# Substitutions in a minibinder against a blue copper domain protein

The target is a blue (type 1) copper domain-containing protein from Gammaproteobacteria.

Target sequence: MLVPRWFVLAIMSISSVYSNADTVKGEIIFDKKASFSGVVYMTGKETKTSPSPSNQSFVDQKDKRFTKKMVVTHTGSTIMFKNSDAIDHNIFANDPGTGIKFDVGLMSPAQEKSITFDWEENSLVRFGCKIHPKMKSYIFASPTEYFQVLEFEKKVKTYPFVLENVPANLLSLSLKIPKYEEFMIDLKNGESKQVDVMRKGKKKATMNVSRSD

Starting binder sequence: EDEDEDDDEEFQEQNIQDLLEEFADADAGGGSPEERREALKELRLFLRDLASDGGDSAFYRRVVKNFSPSSRDSDFLRQILRQVRRLLRRHQ

Modelled complex:
Amino acid sequence: MLVPRWFVLAIMSISSVYSNADTVKGEIIFDKKASFSGVVYMTGKETKTSPSPSNQSFVDQKDKRFTKKMVVTHTGSTIMFKNSDAIDHNIFANDPGTGIKFDVGLMSPAQEKSITFDWEENSLVRFGCKIHPKMKSYIFASPTEYFQVLEFEKKVKTYPFVLENVPANLLSLSLKIPKYEEFMIDLKNGESKQVDVMRKGKKKATMNVSRSD
Amino acid sequence: EDEDEDDDEEFQEQNIQDLLEEFADADAGGGSPEERREALKELRLFLRDLASDGGDSAFYRRVVKNFSPSSRDSDFLRQILRQVRRLLRRHQ
């Protein structure tokens, strides 16, 4: 390929800008049965404000189940709810732990409804259906755009994750699993850490995580 | 060992209590006629699901097994509420 010298320098400059972003990679290994869902996400005390999200989140209802075990949103963003079942559903939350409460009302087949998520970043909300009390899912308001949702299955113990394009100055990582103890660690480029994942004082899983170019 | 199942039952019980409280508020004449109709429809759909599906959990099977519908609207709903409340108390 015939490329002028200034094109080579420009390509190297672009590559240098992209090389300032890190990859955060790891796995969660449950000791016995896995939980329901979780999210690995970047957070940090030095990072105050995330950009407003440009994409709308959605959750569908099919076969008397929510199509996502956890949906990620951002404060001020809209979540769209759909009903692809041939039966009526409802979507509501009444979370005594956070005081978060909403109800979209009855949803006929093919109806769409939405909420604006007006609660604070790092909020976790369990929601369900009044008609079908076994139906559950979660909404998490991420403080950053760097996250991965993990949908757990009780028979599967190991859950890999990868966060790409993490800014080098965004150091803090957290894992949120409903009802589990929260933690936050700092992870610099080149570091690896192992964390005990706890519920009510008992170790339930291990998180192994490393950060690299 | 099955702590997630215990938490799920607690959540499901709270959802049922919230639904029954919403119906009780609508039955007492609170809210608009449209709000009352919607609350009543949600309760009827919930009870139909309990009666027909048999559920995957022992909780739902026990509720359906103990359910004995009465003949009239108001008496029918009262009977359902009593049986659901008895079941919830037995699981505490």

All structures and changes in binding described here are computed, not measured.

## 1. F11L, D56L and Q79A

The F11L/D56L/Q79A variant's predicted affinity decreases sharply. In the starting binder, F11 in helix 1 lies against target R126 and K136, loop residue D56 grazes target K134, and Q79 in helix 4 makes no lasting contact. The variant cannot be placed reliably on the target, so the cause is unresolved.

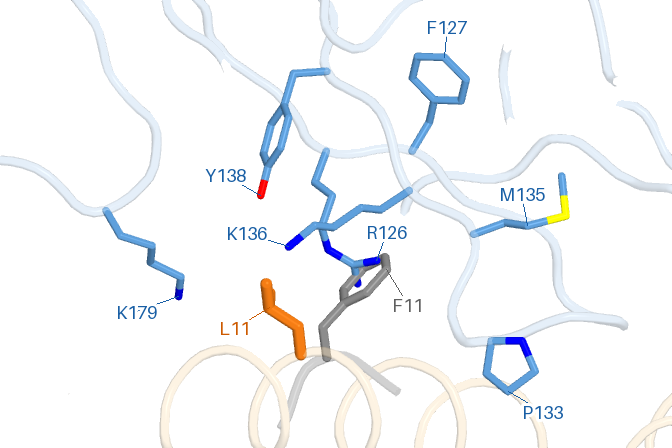
F11L near target R126, K136 and K179, with the old side chain gray, the new one orange and target residues blue. Throughout, dashed lines are the polar contacts of just the one model drawn; a bond that most other predictions lack is treated as absent in the text.

## 2. D7W, N15M and K41F

For D7W/N15M/K41F, predicted binding is much lower. The substitutions remove two salt bridges, binder D7 to target R199 and binder K41 to target D88, and replace the asparagine beside target F92. Lost charge pairing may contribute, but the model yields no dependable complex.

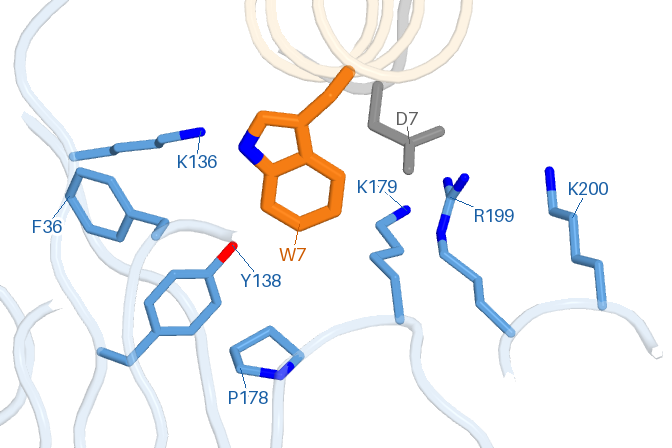
D7W near target K179, R199 and K200.

## 3. N15Y

The N15Y form is predicted to grip the target less tightly. An aromatic ring might seem a natural partner for target F92, which binder N15 touches, but the variant's placement is uncertain and no contacts explain the loss.

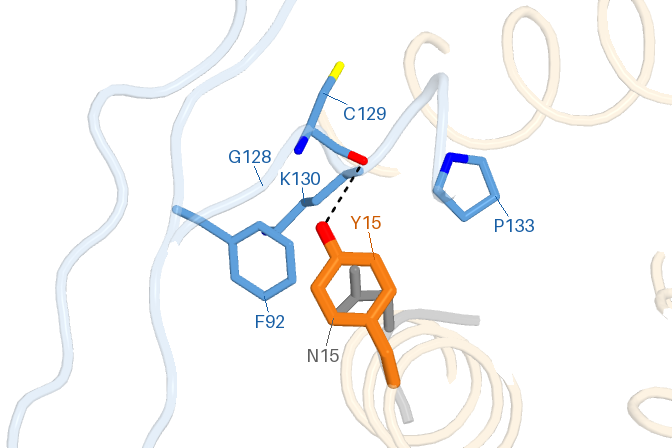
N15Y near target F92, K130 and P133.

## 4. F46I

Binding-wise, the F46I variant is predicted to be severely impaired, and it has no well-defined bound position. Binder F46 in helix 2 rests against target I131 and P133. The smaller, branched isoleucine probably cannot cover this nonpolar patch as the ring does.

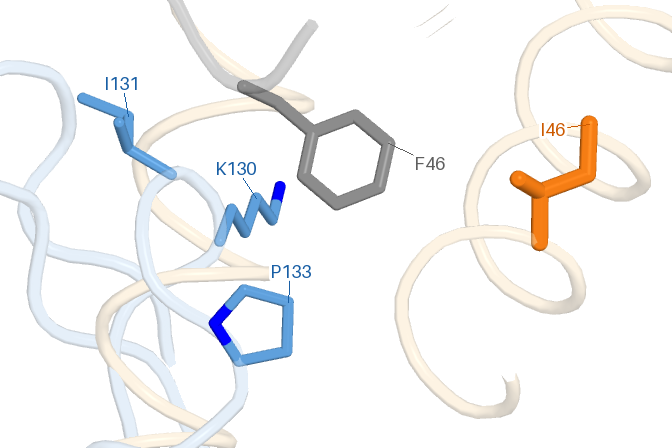
F46I, overlaid on the earlier design's pose, near target K130, I131 and P133.

## 5. E42M

The E42M variant's predicted affinity increases, making it the best design so far. Binder E42 in helix 2 only skims target N90, G105, L106, K130 and I131, whereas methionine nestles against all five. A flexible, uncharged side chain likely suits a site lined partly by leucine and isoleucine better than a carboxylate. Binder F11 also gains contact with target G128.

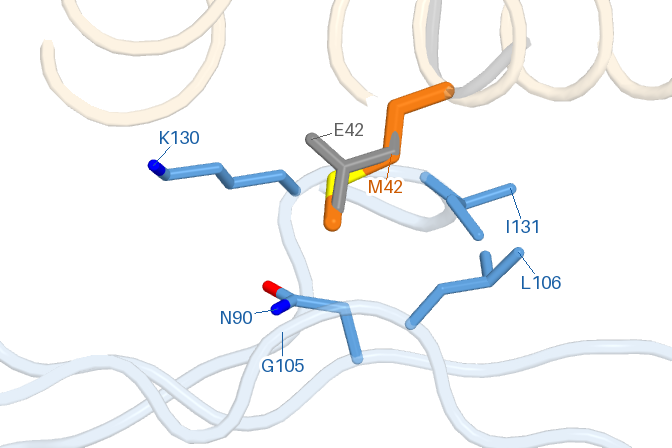
E42M among target N90, G105, L106, K130 and I131.

## 6. D56L

For D56L, predicted binding is essentially steady. Neither side chain at this loop position keeps contact with the target, and the substitution is not carried forward.

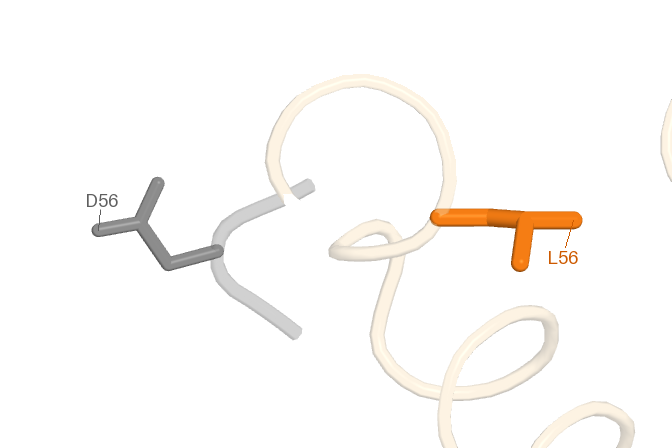
D56L, with the old binder overlaid on the new pose and no target residue close enough to draw.

## 7. F11V, Q12Y and M42R

The F11V/Q12Y/M42R form is predicted to hold the target less tightly. Binder V11 loses target G128, while Y12 keeps glutamine's contacts with target P133 and K134. Binder R42 forms a salt bridge with target D103, but gives up most of methionine's packing and brings positive charge near target K130. That trade may be unfavorable, although it is not tested alone.

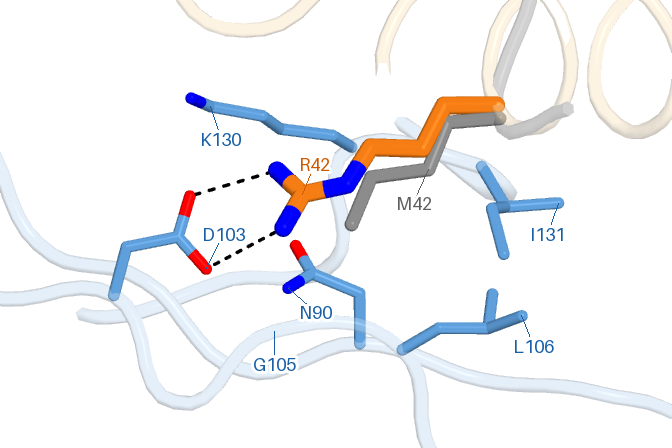
M42R near target D103, L106, K130 and I131.

## 8. E3I, Q12N and E22L

Modelled binding of the E3I/Q12N/E22L variant is impaired, and the binder shifts. Binder I3 loses glutamate's salt bridges to target R199 and K204, and the shorter N12 leaves target P133 and K134. Binder L22 avoids a like charge at target D103 and still touches target K130, but cannot pair with its charge. Any of these losses could contribute.

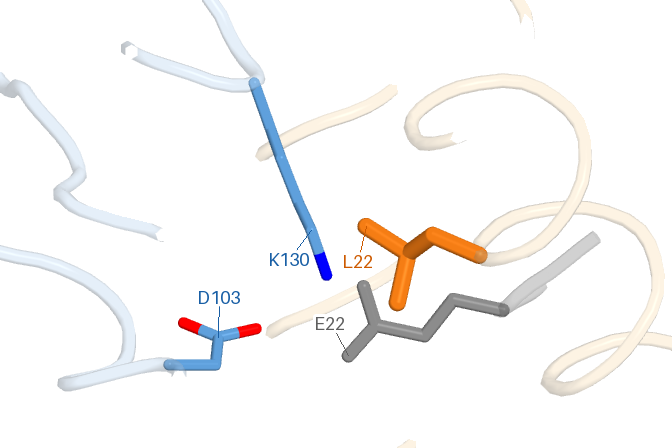
E22L near target D103 and K130.

## 9. D7S, Q14M and F46I

The D7S/Q14M/F46I variant's predicted affinity falls steeply, and its docking is unreliable. Binder D7 had paired with target R199, while Q14 only brushed target N94 and P96. F46I may suffice to explain the loss, given its effect alone in design 4.

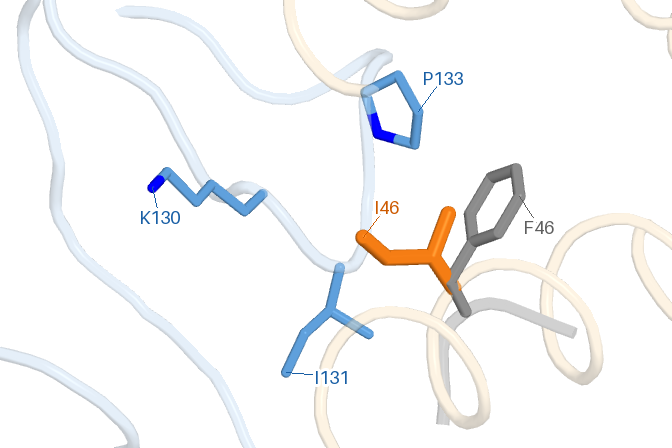
F46I near target K130, I131 and P133.

## 10. E5K, D7A and E38N

For E5K/D7A/E38N, predicted binding is lower. Binder A7 cannot keep the salt bridge to target R199, and N38 in helix 2 loses contact with target G105 and L106, including a hydrogen bond to the L106 backbone. Position 5 has no stable partner before or after, but the set makes the binder less acidic, which plausibly suits this basic surface poorly.

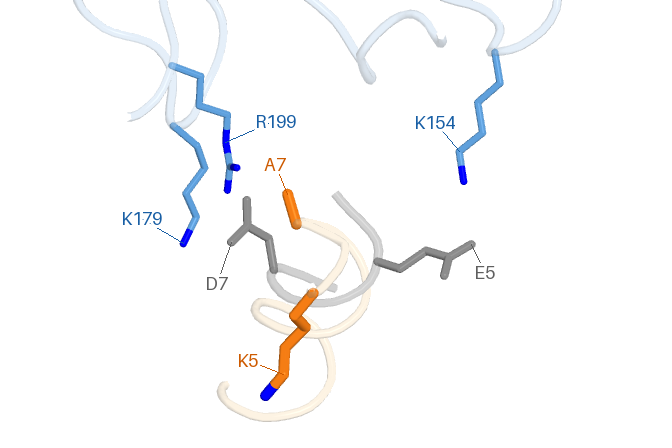
D7A and E5K near target K154, K179 and R199.

## 11. D4A, Q14I and L45I

The D4A/Q14I/L45I form is predicted to grip the target far less tightly. Binder A4 loses the salt bridge to target R199, position 14 stays peripheral, and I45 keeps leucine's contacts with target D88 and I131. Isoleucine's branching may fit helix 2 less well, but the contacts do not account for so large a drop.

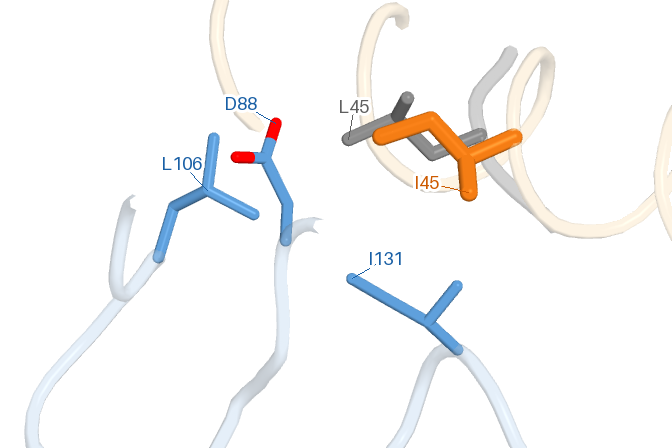
L45I near target D88, L106 and I131.

## 12. N15Y, E22D and D27V

Predicted binding of the N15Y/E22D/D27V variant is improved, and it becomes the best design so far. Binder Y15 extends from target F92 to R126 and P133, D22 keeps the salt bridge to target K130, and V27 has no lasting contact. The pose shifts: binder D4 and D7 lose their bridges to target R199, while binder D6 pairs with target R126 and binder E5 hydrogen-bonds to target Y138.

The tyrosine's broader contact may help, but N15Y alone was unfavorable in design 3. Any benefit would seem to depend on M42 or the accompanying substitutions.

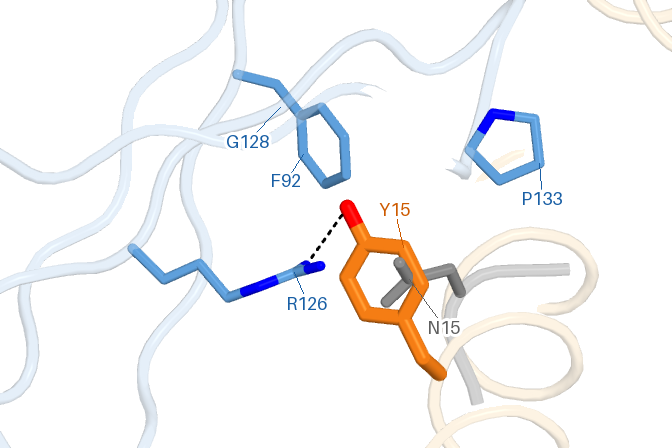
N15Y, with the old binder overlaid on the new pose, near target F92, R126 and P133.

## 13. F11L, F23L and K41R

The F11L/F23L/K41R variant's predicted affinity decreases. Binder L11 leaves target R126 and only grazes target K179, while L23 still meets target K130. Binder R41 adds a salt bridge to target D88 and stays against target L106. Binder E3, D4 and D7 gain salt bridges as E5 and D6 lose contacts, so the interface offers no clear explanation.

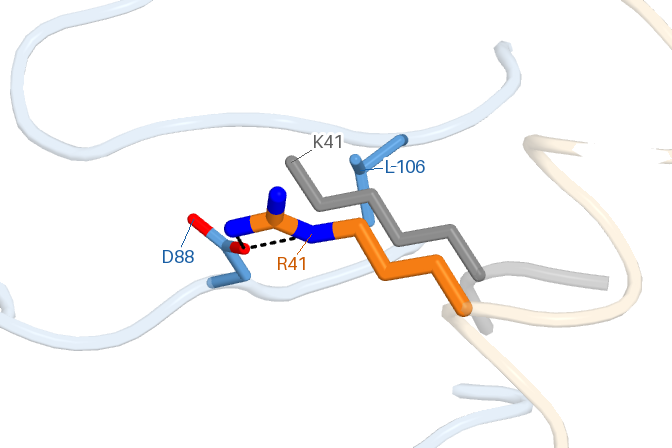
K41R near target D88 and L106.

## 14. D4S, E38S and D56F

For D4S/E38S/D56F, computed binding is lower, and the binder shifts. Binder S4 loses a salt bridge to target K136, the short S38 scarcely reaches target L106, and F56 finds no partner. Removing three acids may again weaken attraction to the basic surface.

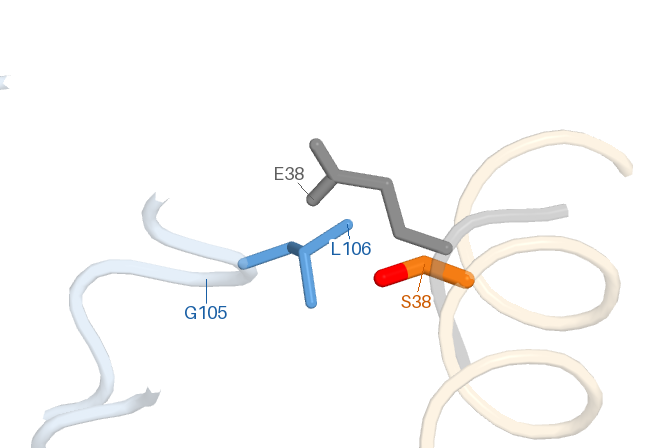
E38S near target G105 and L106.

## 15. E5D, D6E and L19F

The E5D/D6E/L19F form is expected to hold the target less tightly. Binder D5 loses glutamate's contacts with target R126, Y138 and K179, and E6 loses the bridges to target R126 and K136. Binder F19 still meets target K130, but binder F23 no longer does. The pose shifts despite an unchanged charge, suggesting that side-chain length or bulk also matters.

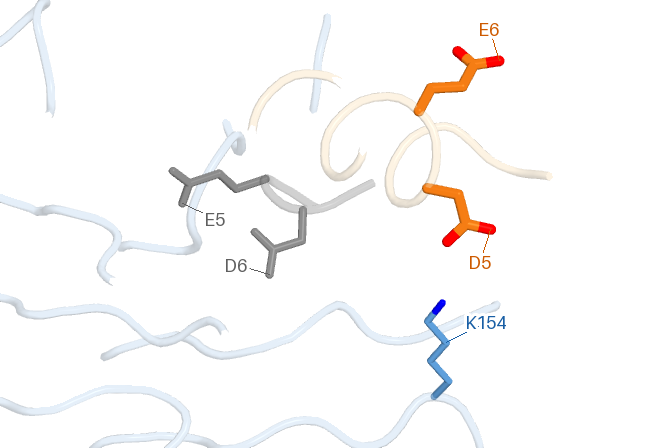
E5D and D6E, with the old binder overlaid on the new pose, near target K154.

## 16. E1D, F11L and G55Q

Binding-wise, the E1D/F11L/G55Q variant is predicted to be improved, and all three substitutions are kept. Binder D1 gains a salt bridge to target K204, L11 moves from target R126 to K179, and loop residue Q55 has no stable partner. In the shifted pose, binder E3 pairs with target K202 and binder D4 with target R199, while E5 and D6 lose earlier contacts.

These new pairings may help, but design 13 makes similar exchanges with the opposite result. F11L occurs in both, so it cannot be credited alone.

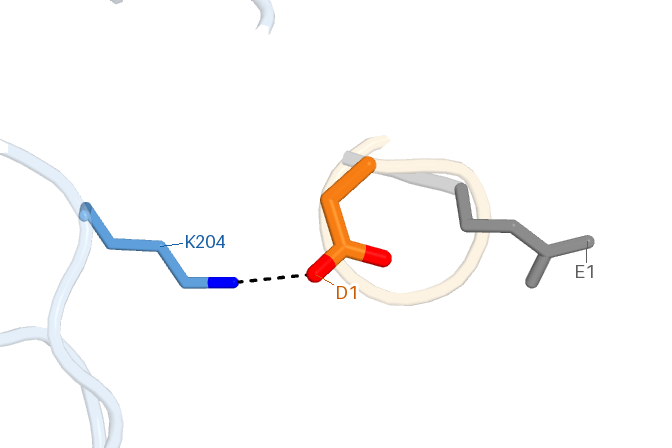
E1D near target K204.

## The final design

Design 16 is the best overall, carrying E1D, F11L, N15Y, E22D, D27V, E42M and G55Q. It is predicted to bind far better than the starting binder, with a confidently modelled interface.

Final binder sequence: DDEDEDDDEELQEQYIQDLLEDFADAVAGGGSPEERREALKMLRLFLRDLASDGQDSAFYRRVVKNFSPSSRDSDFLRQILRQVRRLLRRHQ

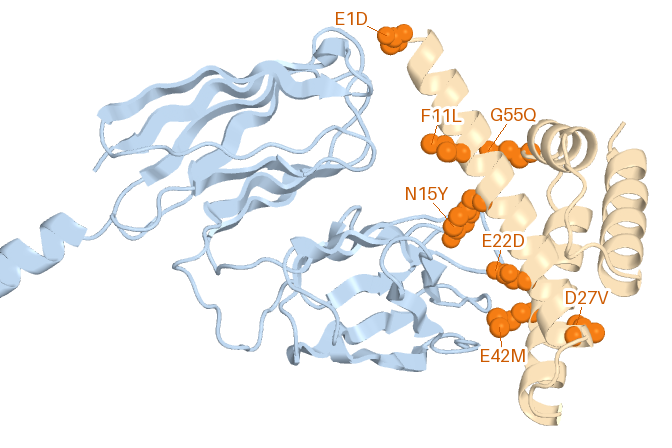
The final complex, with the target pale blue, the binder pale orange and side chains that differ from the start as orange spheres.

## What the target wants from a binder

The predictions favor a nonpolar core centered on target L106, I131 and P133. The firmest evidence, from single substitutions, supports methionine over glutamate at binder position 42 and phenylalanine over isoleucine at 46. Binder I16, L19, F23 and L45 extend this core along target K130, I131 and P133. Binder Y15 lies against target R126, but appears only conditionally useful.

The predictions also favor acids around the core. Binder D1, E3, D4, E5, D7 and D8 pair with a basic group formed by target K33, K179, R199, K200, K202 and K204, although partners change with the pose. Binder D49 and D53 pair with target K64, and binder D56 with target K134, though leucine at 56 was tolerated in an earlier design.

The changes to avoid are F46I and, less certainly, a charged residue at 42 or the removal of acids near the N-terminus or at 38. Every design that removes one of those acids fares worse, though always with other substitutions present. A new salt bridge is not sufficient for better predicted binding, as the designs carrying R41 and R42 show.